# Mutating an antibody Fv against a Clostridium protein

The target was the putative Se/S carrier protein-like domain-containing protein from Clostridium.

Target sequence: MDNSCIVVFNSSSNSIHMFKILKDQRLSVDLISTPCTISSGCSRAIKFSLSDLDKVIKSIEEDKIIVKGIYEKVYTSTAFYYKKIY

Starting Fv, with heavy (H:) and light (L:) chains each numbered sequentially: VH: EVQLVQSGAEVKKPGESLKISCKGSGYISKRSAVGWVRQMPGEGLEWLGIIPLKDSETKYSPSFQGQVTISVDKSINTAYLHWSSLKASDTAMYFCARSTLYISGDKWYPLGAGPWGQGTLVTVSS VL: EIQMTQSPSTLSASVGDRVTITCRASQSVDSFLAWYQQKPGKAPKLLIYKVNVLQSGVPSRFSASGSGTEFTLTISGLQPDDFATYYCQQQYSIPYAFGQGTKVEIK

Co-folded model of the target and the binder:
């Protein structure tokens, strides 16, 4: 089971801001392109482990960061999809 | 880090009311819930119920439905477990625990329970 | 209601041993399964949630696997601190029941 999540943003400035916050907390995060199934635009998302979900949610709330949502990557037998969990 | 501090031990008689508390220190996410768990002397863990901090319905174990009330005061980050009329069989250690909520569609699920409060021993005897 | 059965009820082991505890559900609990450690006189401590996600601060010698109705907790290289009682809990369907516990004792 891949325990990967992404947090998706409506703006590049919010993604960069949150990325810095999470990096300052020493979380293992990656800045990625938002999957096309979630957003039709050129936007960024942050990939993180489900084990850090509580910390990511806390950061969003404390710093009042506007996000589109958080998605879990869920695998089927031959593919995967993103399931909105926030 | 979040810490949960419970109210002190209680010695009560059958028929008395009791409200024990579970106060969170530090920041608690709005996507959290507080659950209550009972452990009778020398026995395992029994789930009582859980209350989300955001506007969502409290869930109770059918075995305890109507016997206890779970509530939360969001302004002071405190959850409560309340009996209107205690029984001797309510003698146990009571724990609270926080869970992050996994939300899928219209349903929600706790993602484990932790951190936990230190426990409140409730003794009900004549 | 979903019944959770742990095996064994008691397990004797030595430091350094590999220990496996099994938790079986009477119905599918999807992936909403957690494991806890409890020492006498203390609150439980969350080890693993969502089947195999290790809680922050929990040593990597703890691992878990399973799906649906059958789940295992494994301790690789048992340490003195690991002698405790372990519980599984399903969090899929109310009541979010615990298994009856597995006591891991010093051989």
């Amino acid at each position: 089971m891949d325990n990967s999540c992404i947090v998706v943003f409506n703006s590049s400035s919010n993604s960069i801001h949150m990325f810095k916050i999470l990096k300052d907390q020493r979380l293992s995060v990656d800045l990625i392109s938002t999957p096309c199934t979630i957003s039709s635009g050129c936007s960024r998302a942050i990939k993180f482990s489900l084990s850090d979900l509580d910390k990511v949610i806390k950061s969003i709330e404390e710093d009042k960061i506007i996000v589109k949502g958080i998605y879990e990557k869920v695998y089927t037998s031959t593919a995967f999809y993103y399931k909105k969990i926030y | 880090e979040v810490q949960l501090v419970q109210s002190g031990a209680e010695v009560k008689k059958p028929g008395e009311s009791l409200k024990i508390s579970c106060k969170g220190s530090g920041y608690i996410s709005k996507r959290s819930a507080v659950g209550w768990v009972r452990q009778m002397p020398g026995e395992g863990l029994e789930w009582l119920g859980i209350i989300p901090l955001k506007d969502s319905e409290t869930k109770y174990s059918p075995s305890f439905q109507g016997q206890v009330t779970i509530s939360v005061d969001k302004s002071i980050n405190t959850a409560y477990l309340h009996w209107s009329s205690l029984k001797a069989s309510d003698t146990a250690m009571y724990f609270c625990a926080r869970s992050t909520l996994y939300i899928s569609g219209d349903k929600w699920y706790p993602l484990g329970a932790g951190p936990w409060g230190q426990g409140t021993l409730v003794t009900v005897s004549s | 209601e979903i019944q959770m059965t742990q095996s064994p009820s008691t397990l004797s082991a030595s430091v350094g041993d590999r220990v496996t505890i099994t938790c079986r559900a009477s119905q599918s609990v999807d992936s909403f399964l957690a494991w806890y450690q409890q020492k006498p006189g203390k609150a439980p401590k969350l080890l693993i949630y969502k089947v195999n996600v290790l809680q922050s601060g929990v040593p990597s010698r703890f691992s878990a696997s399973g799906s649906g109705t059958e789940f295992t907790l494994t301790i690789s290289g048992l340490q003195p601190d690991d002698f405790a009682t372990y519980y599984c809990q399903q969090q899929y369907s109310i009541p979010y029941a615990f298994g009856q516990g597995t006591k891991v004792e010093i051989k």

All structures and binding outcomes here were predicted from modeled complexes, not measured.

## Candidate 1: S to W at position H:29

H:S29, in CDR-H1, hydrogen-bonded to E61 on a target helix. By the model's reckoning, the variant was a weaker binder than the parent sequence, the best design so far. It had no reliable pose, perhaps because the bulky indole did not fit against the helix.

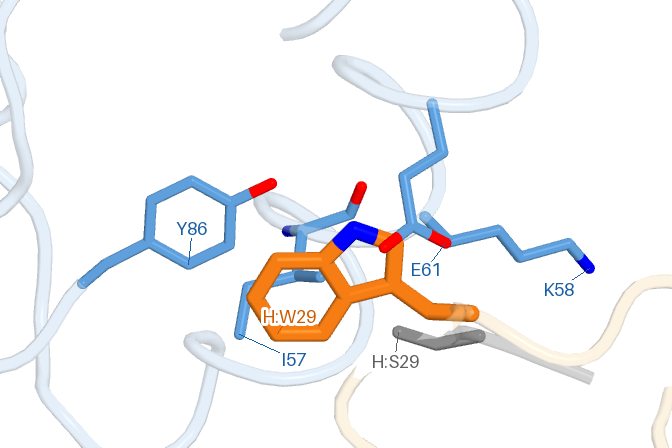
S to W at H:29 on the parent's pose near target K58 and E61, with the old side chain gray, the new one orange and the target blue. The close-ups each come from a single predicted structure, whose polar contacts are dashed; some don't hold up in repeat predictions, and the text doesn't count them.

## Candidate 2: R to Y at position H:31, Y to S at position H:102

H:R31 lay against target I57 and Y86. H:Y102, in CDR-H3, contacted target I85 and E72 and hydrogen-bonded to the latter. Our calculations indicated that the pair strongly disfavored complex formation. No dependable pose emerged. Losing the H:102 ring was a plausible cause, though neither mutation was isolated.

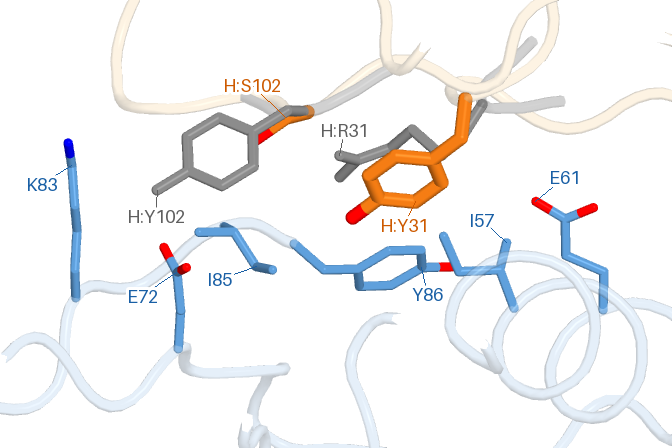
R to Y at H:31 and Y to S at H:102 on the parent's pose, with target I57, E72, I85 and Y86.

## Candidate 3: T to K at position H:100

H:T100, in CDR-H3, hydrogen-bonded to target D54. Judged against the parent sequence, lysine conferred greatly diminished predicted binding, and the model could not place the binder with confidence. A positive charge might seem suited to aspartate, but the long side chain may have lacked room.

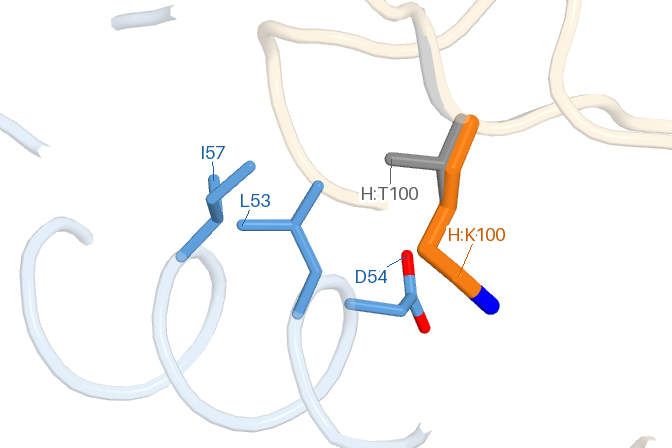
T to K at H:100 on the parent's pose, with target L53, D54 and I57.

## Candidate 4: R to N at position H:31

H:R31, in CDR-H1, rested on target I57 and Y86. With asparagine, the binder was predicted to bind far more avidly, and this became the parent sequence.

H:N31 kept both contacts, while H:I103 gained a backbone-to-backbone hydrogen bond with target I85. The smaller, neutral residue may have let CDR-H3 settle against that strand. The gain came despite lost hydrogen bonds from H:S104 to target K83 and from L:Y49 to the target L50 backbone, and despite H:R98 nearing the like-charged target K58.

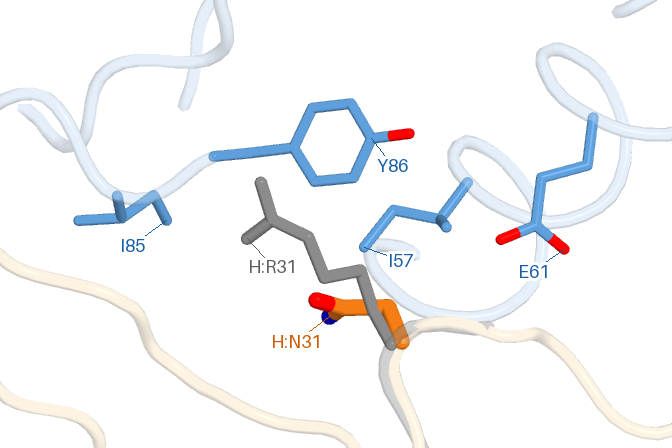
R to N at H:31, with target I57, I85 and Y86.

## Candidate 5: I to L at position H:103, Y to F at position L:49

H:I103 bonded to target I85 through its backbone, and the framework residue L:Y49 only grazed target L50 and S51. The predicted outcome, compared with the parent sequence, was a gain, and both mutations were carried forward.

H:L103 kept the backbone bond and added packing on target I85, L:F49 settled on target L50, and H:S104 regained its bond to target K83. Better nonpolar packing at either site could have been responsible.

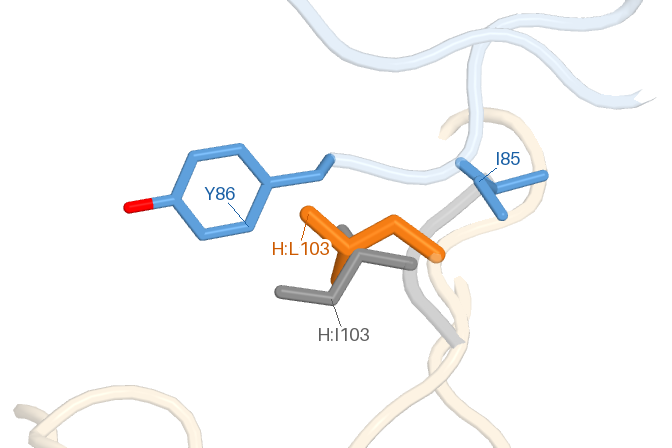
I to L at H:103, with target I85 and Y86.

## Candidate 6: Y to S at position H:27, F to M at position L:49

H:Y27, in CDR-H1, covered target K58, E61 and E62 and hydrogen-bonded to E61. L:F49 contacted target L50. The variant showed essentially unchanged predicted binding, so the parent sequence stayed.

H:S27 hydrogen-bonded to target E62 and, through its backbone, to target K58, while L:M49 still contacted target L50. H:K30 gained packing on target E61, and H:R98 moved clear of target K58. These changes may have offset the lost rings.

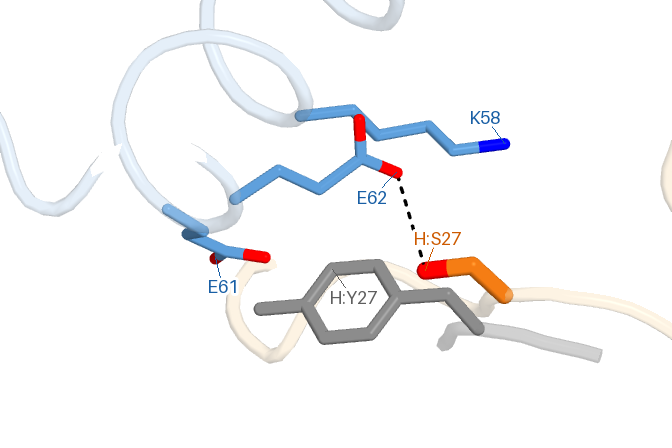
Y to S at H:27, with target K58, E61 and E62.

## Candidate 7: Y to G at position H:27, S to Y at position H:104

H:Y27 lay along target K58, E61 and E62, and H:S104 hydrogen-bonded to target K83. By the model's reckoning, this variant was a weaker binder than the parent sequence.

H:G27 scarcely reached target K58, and H:Y104 leaned on target K83 without the hydrogen bond. Unlike serine, glycine made no replacement bonds, but either mutation could have caused the loss.

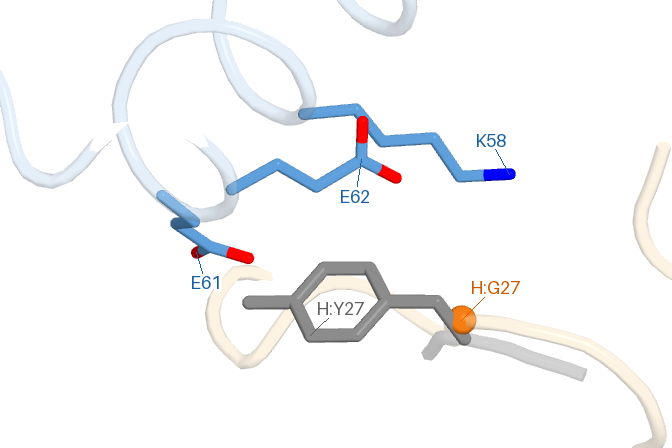
Y to G at H:27, with target K58, E61 and E62.

## Candidate 8: Y to W at position H:102

H:Y102 hydrogen-bonded to target E72 and pressed against both it and target I85. Our calculations indicated that tryptophan strongly disfavored complex formation.

H:W102 retained the bond and the target I85 contact, but packed on target K83 instead of E72. The larger ring may have fitted poorly, although so modest a shift did not explain so large a loss.

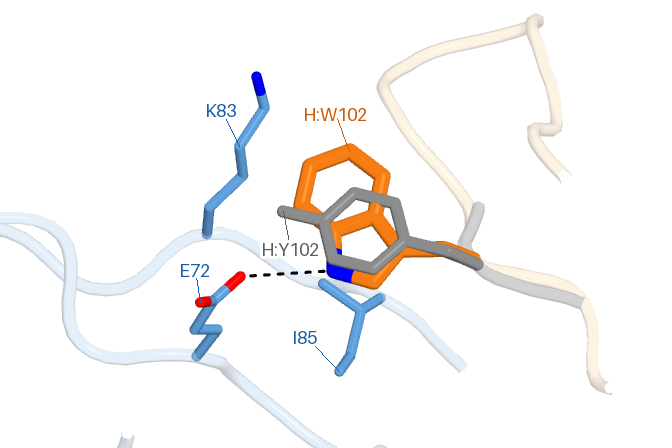
Y to W at H:102, with target E72, K83 and I85.

## Candidate 9: F to Y at position L:49, N to S at position L:52

L:F49 rested on target L50, and L:N52, in CDR-L2, hydrogen-bonded to target N3. Judged against the parent sequence, the pair conferred diminished predicted binding.

L:Y49 exchanged packing for a hydrogen bond to the target L50 backbone, while the shorter L:S52 only brushed target N3. Either lost interaction might have outweighed the new bond.

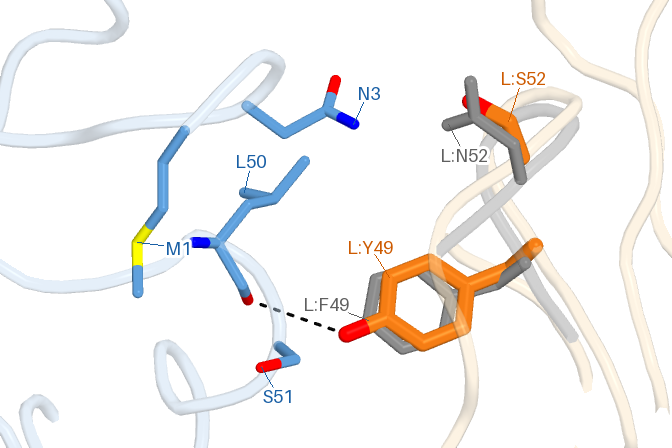
F to Y at L:49 and N to S at L:52, with target N3, L50 and S51.

## Candidate 10: L to V at position L:54

L:L54, in CDR-L2, made marginal contact with target S51. With valine, the binder was expected to bind much as before, and the parent sequence was retained. Valine was equally peripheral, which probably explained the tolerance.

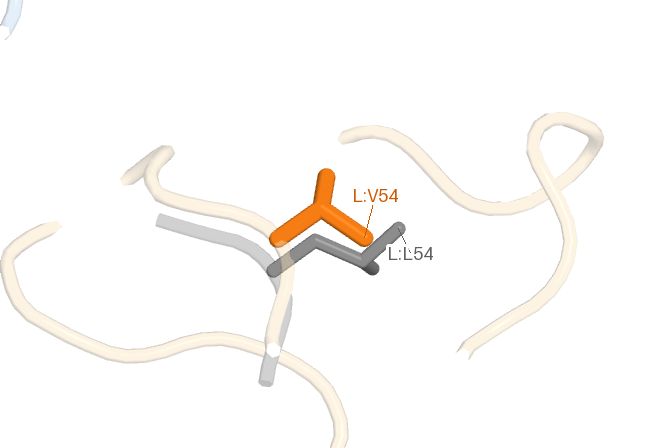
L to V at L:54, with no target residue near enough to draw.

## Candidate 11: S to I at position H:29, P to Y at position H:52

H:S29 touched target K58 and hydrogen-bonded to target E61, whereas H:P52, in CDR-H2, had no persistent target contact. The computed outcome against the parent sequence was a gain, and both mutations were kept.

H:I29 lost the hydrogen bond but packed across target D54, K58 and E61, and L:F49 gained contact with target S51. Charged side chains have nonpolar stems, which isoleucine may have covered without tryptophan's bulk. H:Y52 still made no lasting contact, but an indirect contribution remained possible.

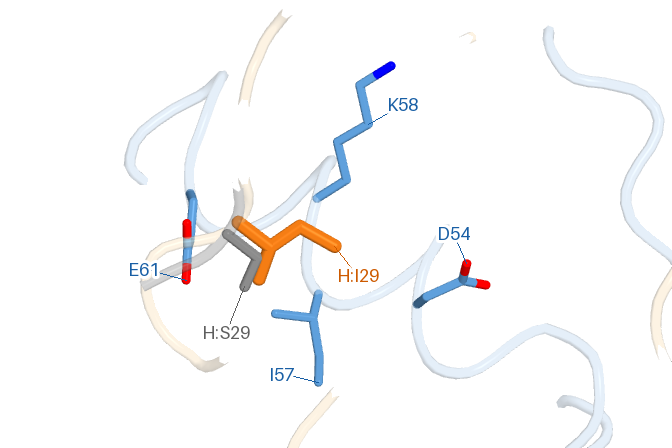
S to I at H:29, with target D54, K58 and E61.

## Candidate 12: K to Y at position H:30, S to E at position L:56

H:K30 lay against target E61 and bonded to it through its backbone. L:S56 hydrogen-bonded to target K55. The variant showed sharply reduced predicted binding and had no trustworthy pose. Removing a positive charge near target E61 may have hurt, as may lengthening L:56, despite glutamate's apparent match to lysine.

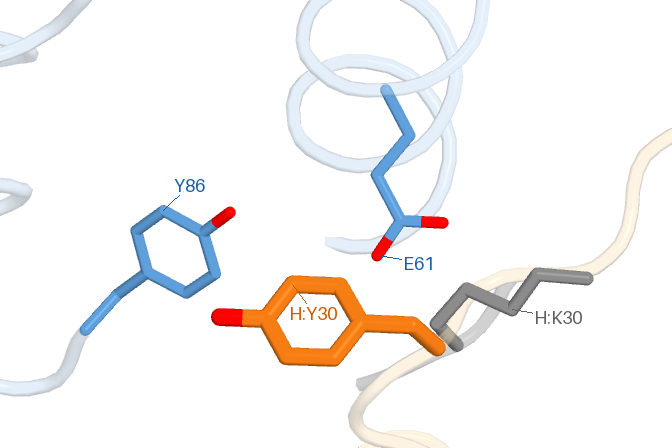
K to Y at H:30 on the parent's pose, with target E61 and Y86.

## Candidate 13: L to V at position H:101, K to L at position L:50

H:L101 skimmed target I57 and I85. L:K50 contacted target L50 and, in the starting design, had formed a salt bridge with target E72. By the model's reckoning, the variant was a far weaker binder than the parent sequence. Its pose was uncertain. The lysine's charge may have mattered, or valine may have reshaped CDR-H3.

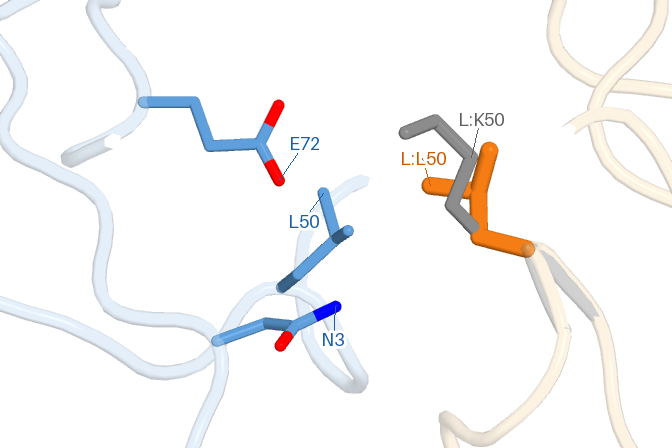
K to L at L:50 on the parent's pose, with target N3, L50 and E72.

## Candidate 14: R to Y at position H:98, L to V at position H:111

In CDR-H3, H:R98 formed a salt bridge with target D54, and H:L111 lightly touched target L53. Our calculations indicated that the pair strongly disfavored complex formation, leaving no credible pose. Loss of the salt bridge was the likelier cause, though it was not tested alone.

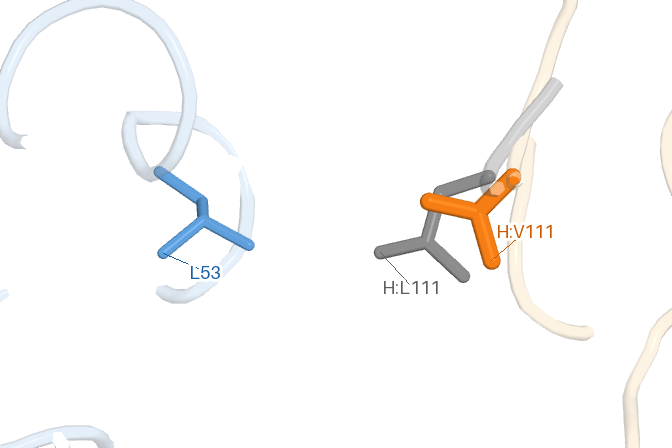
L to V at H:111 on the parent's pose, with target L53.

## Candidate 15: N to I at position H:31

H:N31 now contacted target Y86 and made a backbone hydrogen bond to target E61. Judged against the parent sequence, isoleucine conferred greatly diminished predicted binding.

H:I31 packed on target I57 instead. H:Y27 lost its packing on target E61 and E62, and H:I29 on target K58. H:I28 gained contact with target K58 and L:K50 a salt bridge with target E72, evidently without compensating. The branched, nonpolar residue may have displaced CDR-H1.

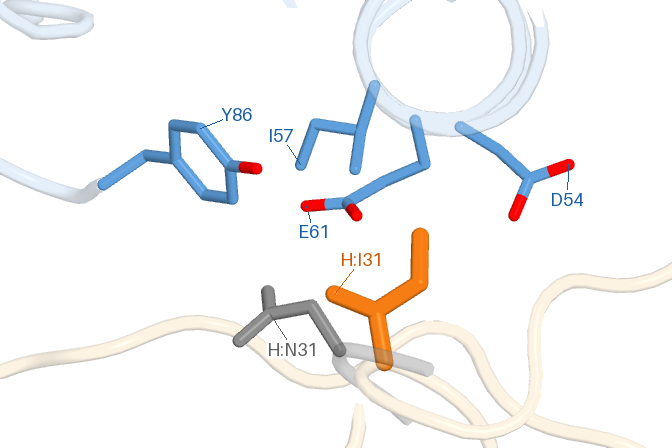
N to I at H:31, with target I57, E61 and Y86.

## Candidate 16: T to S at position H:100, S to N at position L:56

H:T100 now sat against target L53 and D54, and L:S56 hydrogen-bonded to target K55. With these mutations, the binder was predicted to bind far less avidly, and no convincing pose was found. Since lysine had also fared badly, H:100 may have needed threonine's particular shape, but the larger residue at L:56 could equally have interfered.

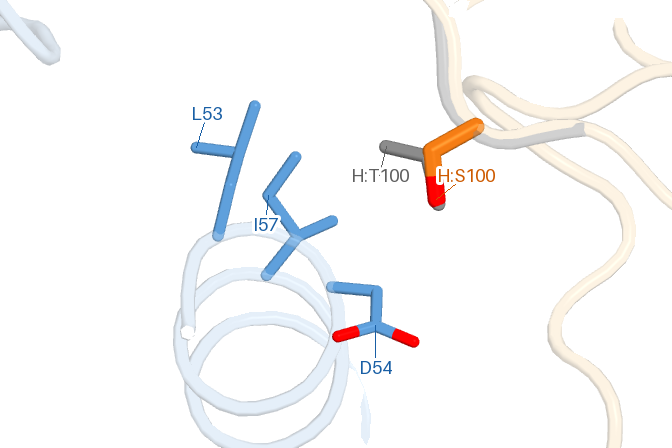
T to S at H:100 on the parent's pose, with target L53, D54 and I57.

## The final design

Candidate 11 was the best overall, with a confidently modeled interface and far better predicted binding than the start. It carried H:I29, H:N31, H:Y52, H:L103 and L:F49.

Final sequence: VH: EVQLVQSGAEVKKPGESLKISCKGSGYIIKNSAVGWVRQMPGEGLEWLGIIYLKDSETKYSPSFQGQVTISVDKSINTAYLHWSSLKASDTAMYFCARSTLYLSGDKWYPLGAGPWGQGTLVTVSS VL: EIQMTQSPSTLSASVGDRVTITCRASQSVDSFLAWYQQKPGKAPKLLIFKVNVLQSGVPSRFSASGSGTEFTLTISGLQPDDFATYYCQQQYSIPYAFGQGTKVEIK

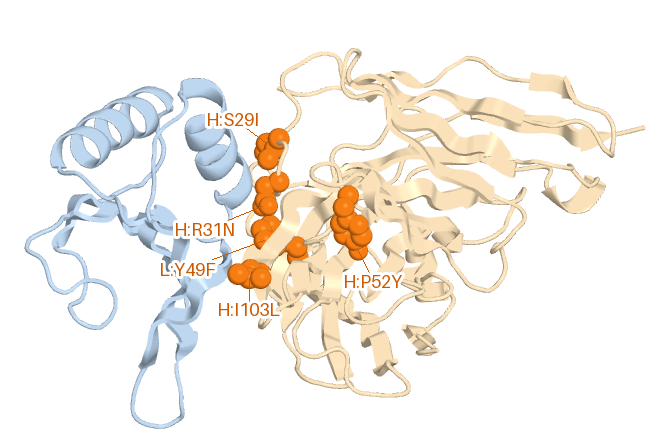
The final complex, with the target pale blue, the binder pale orange and side chains differing from the start as orange spheres.

## What the predictions favored

Along the target helix spanning L53 to E62, the clearest preference was for small, polar asparagine at H:31, over both arginine and isoleucine. The best design also placed a medium-sized aliphatic residue at H:29, threonine at H:100, and positive charges at H:98 and H:30, facing target D54 and E61. H:27 appeared to need either packing or hydrogen bonds, and serine at L:56 bonded to target K55.

At the target strands, the predictions favored tyrosine at H:102 against E72 and I85, alongside leucine at H:103 with its backbone bond to I85, and serine at H:104 bonding to K83. Target L50 appeared to suit nonpolar phenylalanine or methionine at L:49, with lysine retained at L:50. Apart from H:31, T at H:100 and Y at H:102, these preferences rested largely on paired mutations and were less certain.

The predictions argued against tryptophan at H:29 or H:102, lysine at H:100, and adding a complementary charge without considering room for the side chain.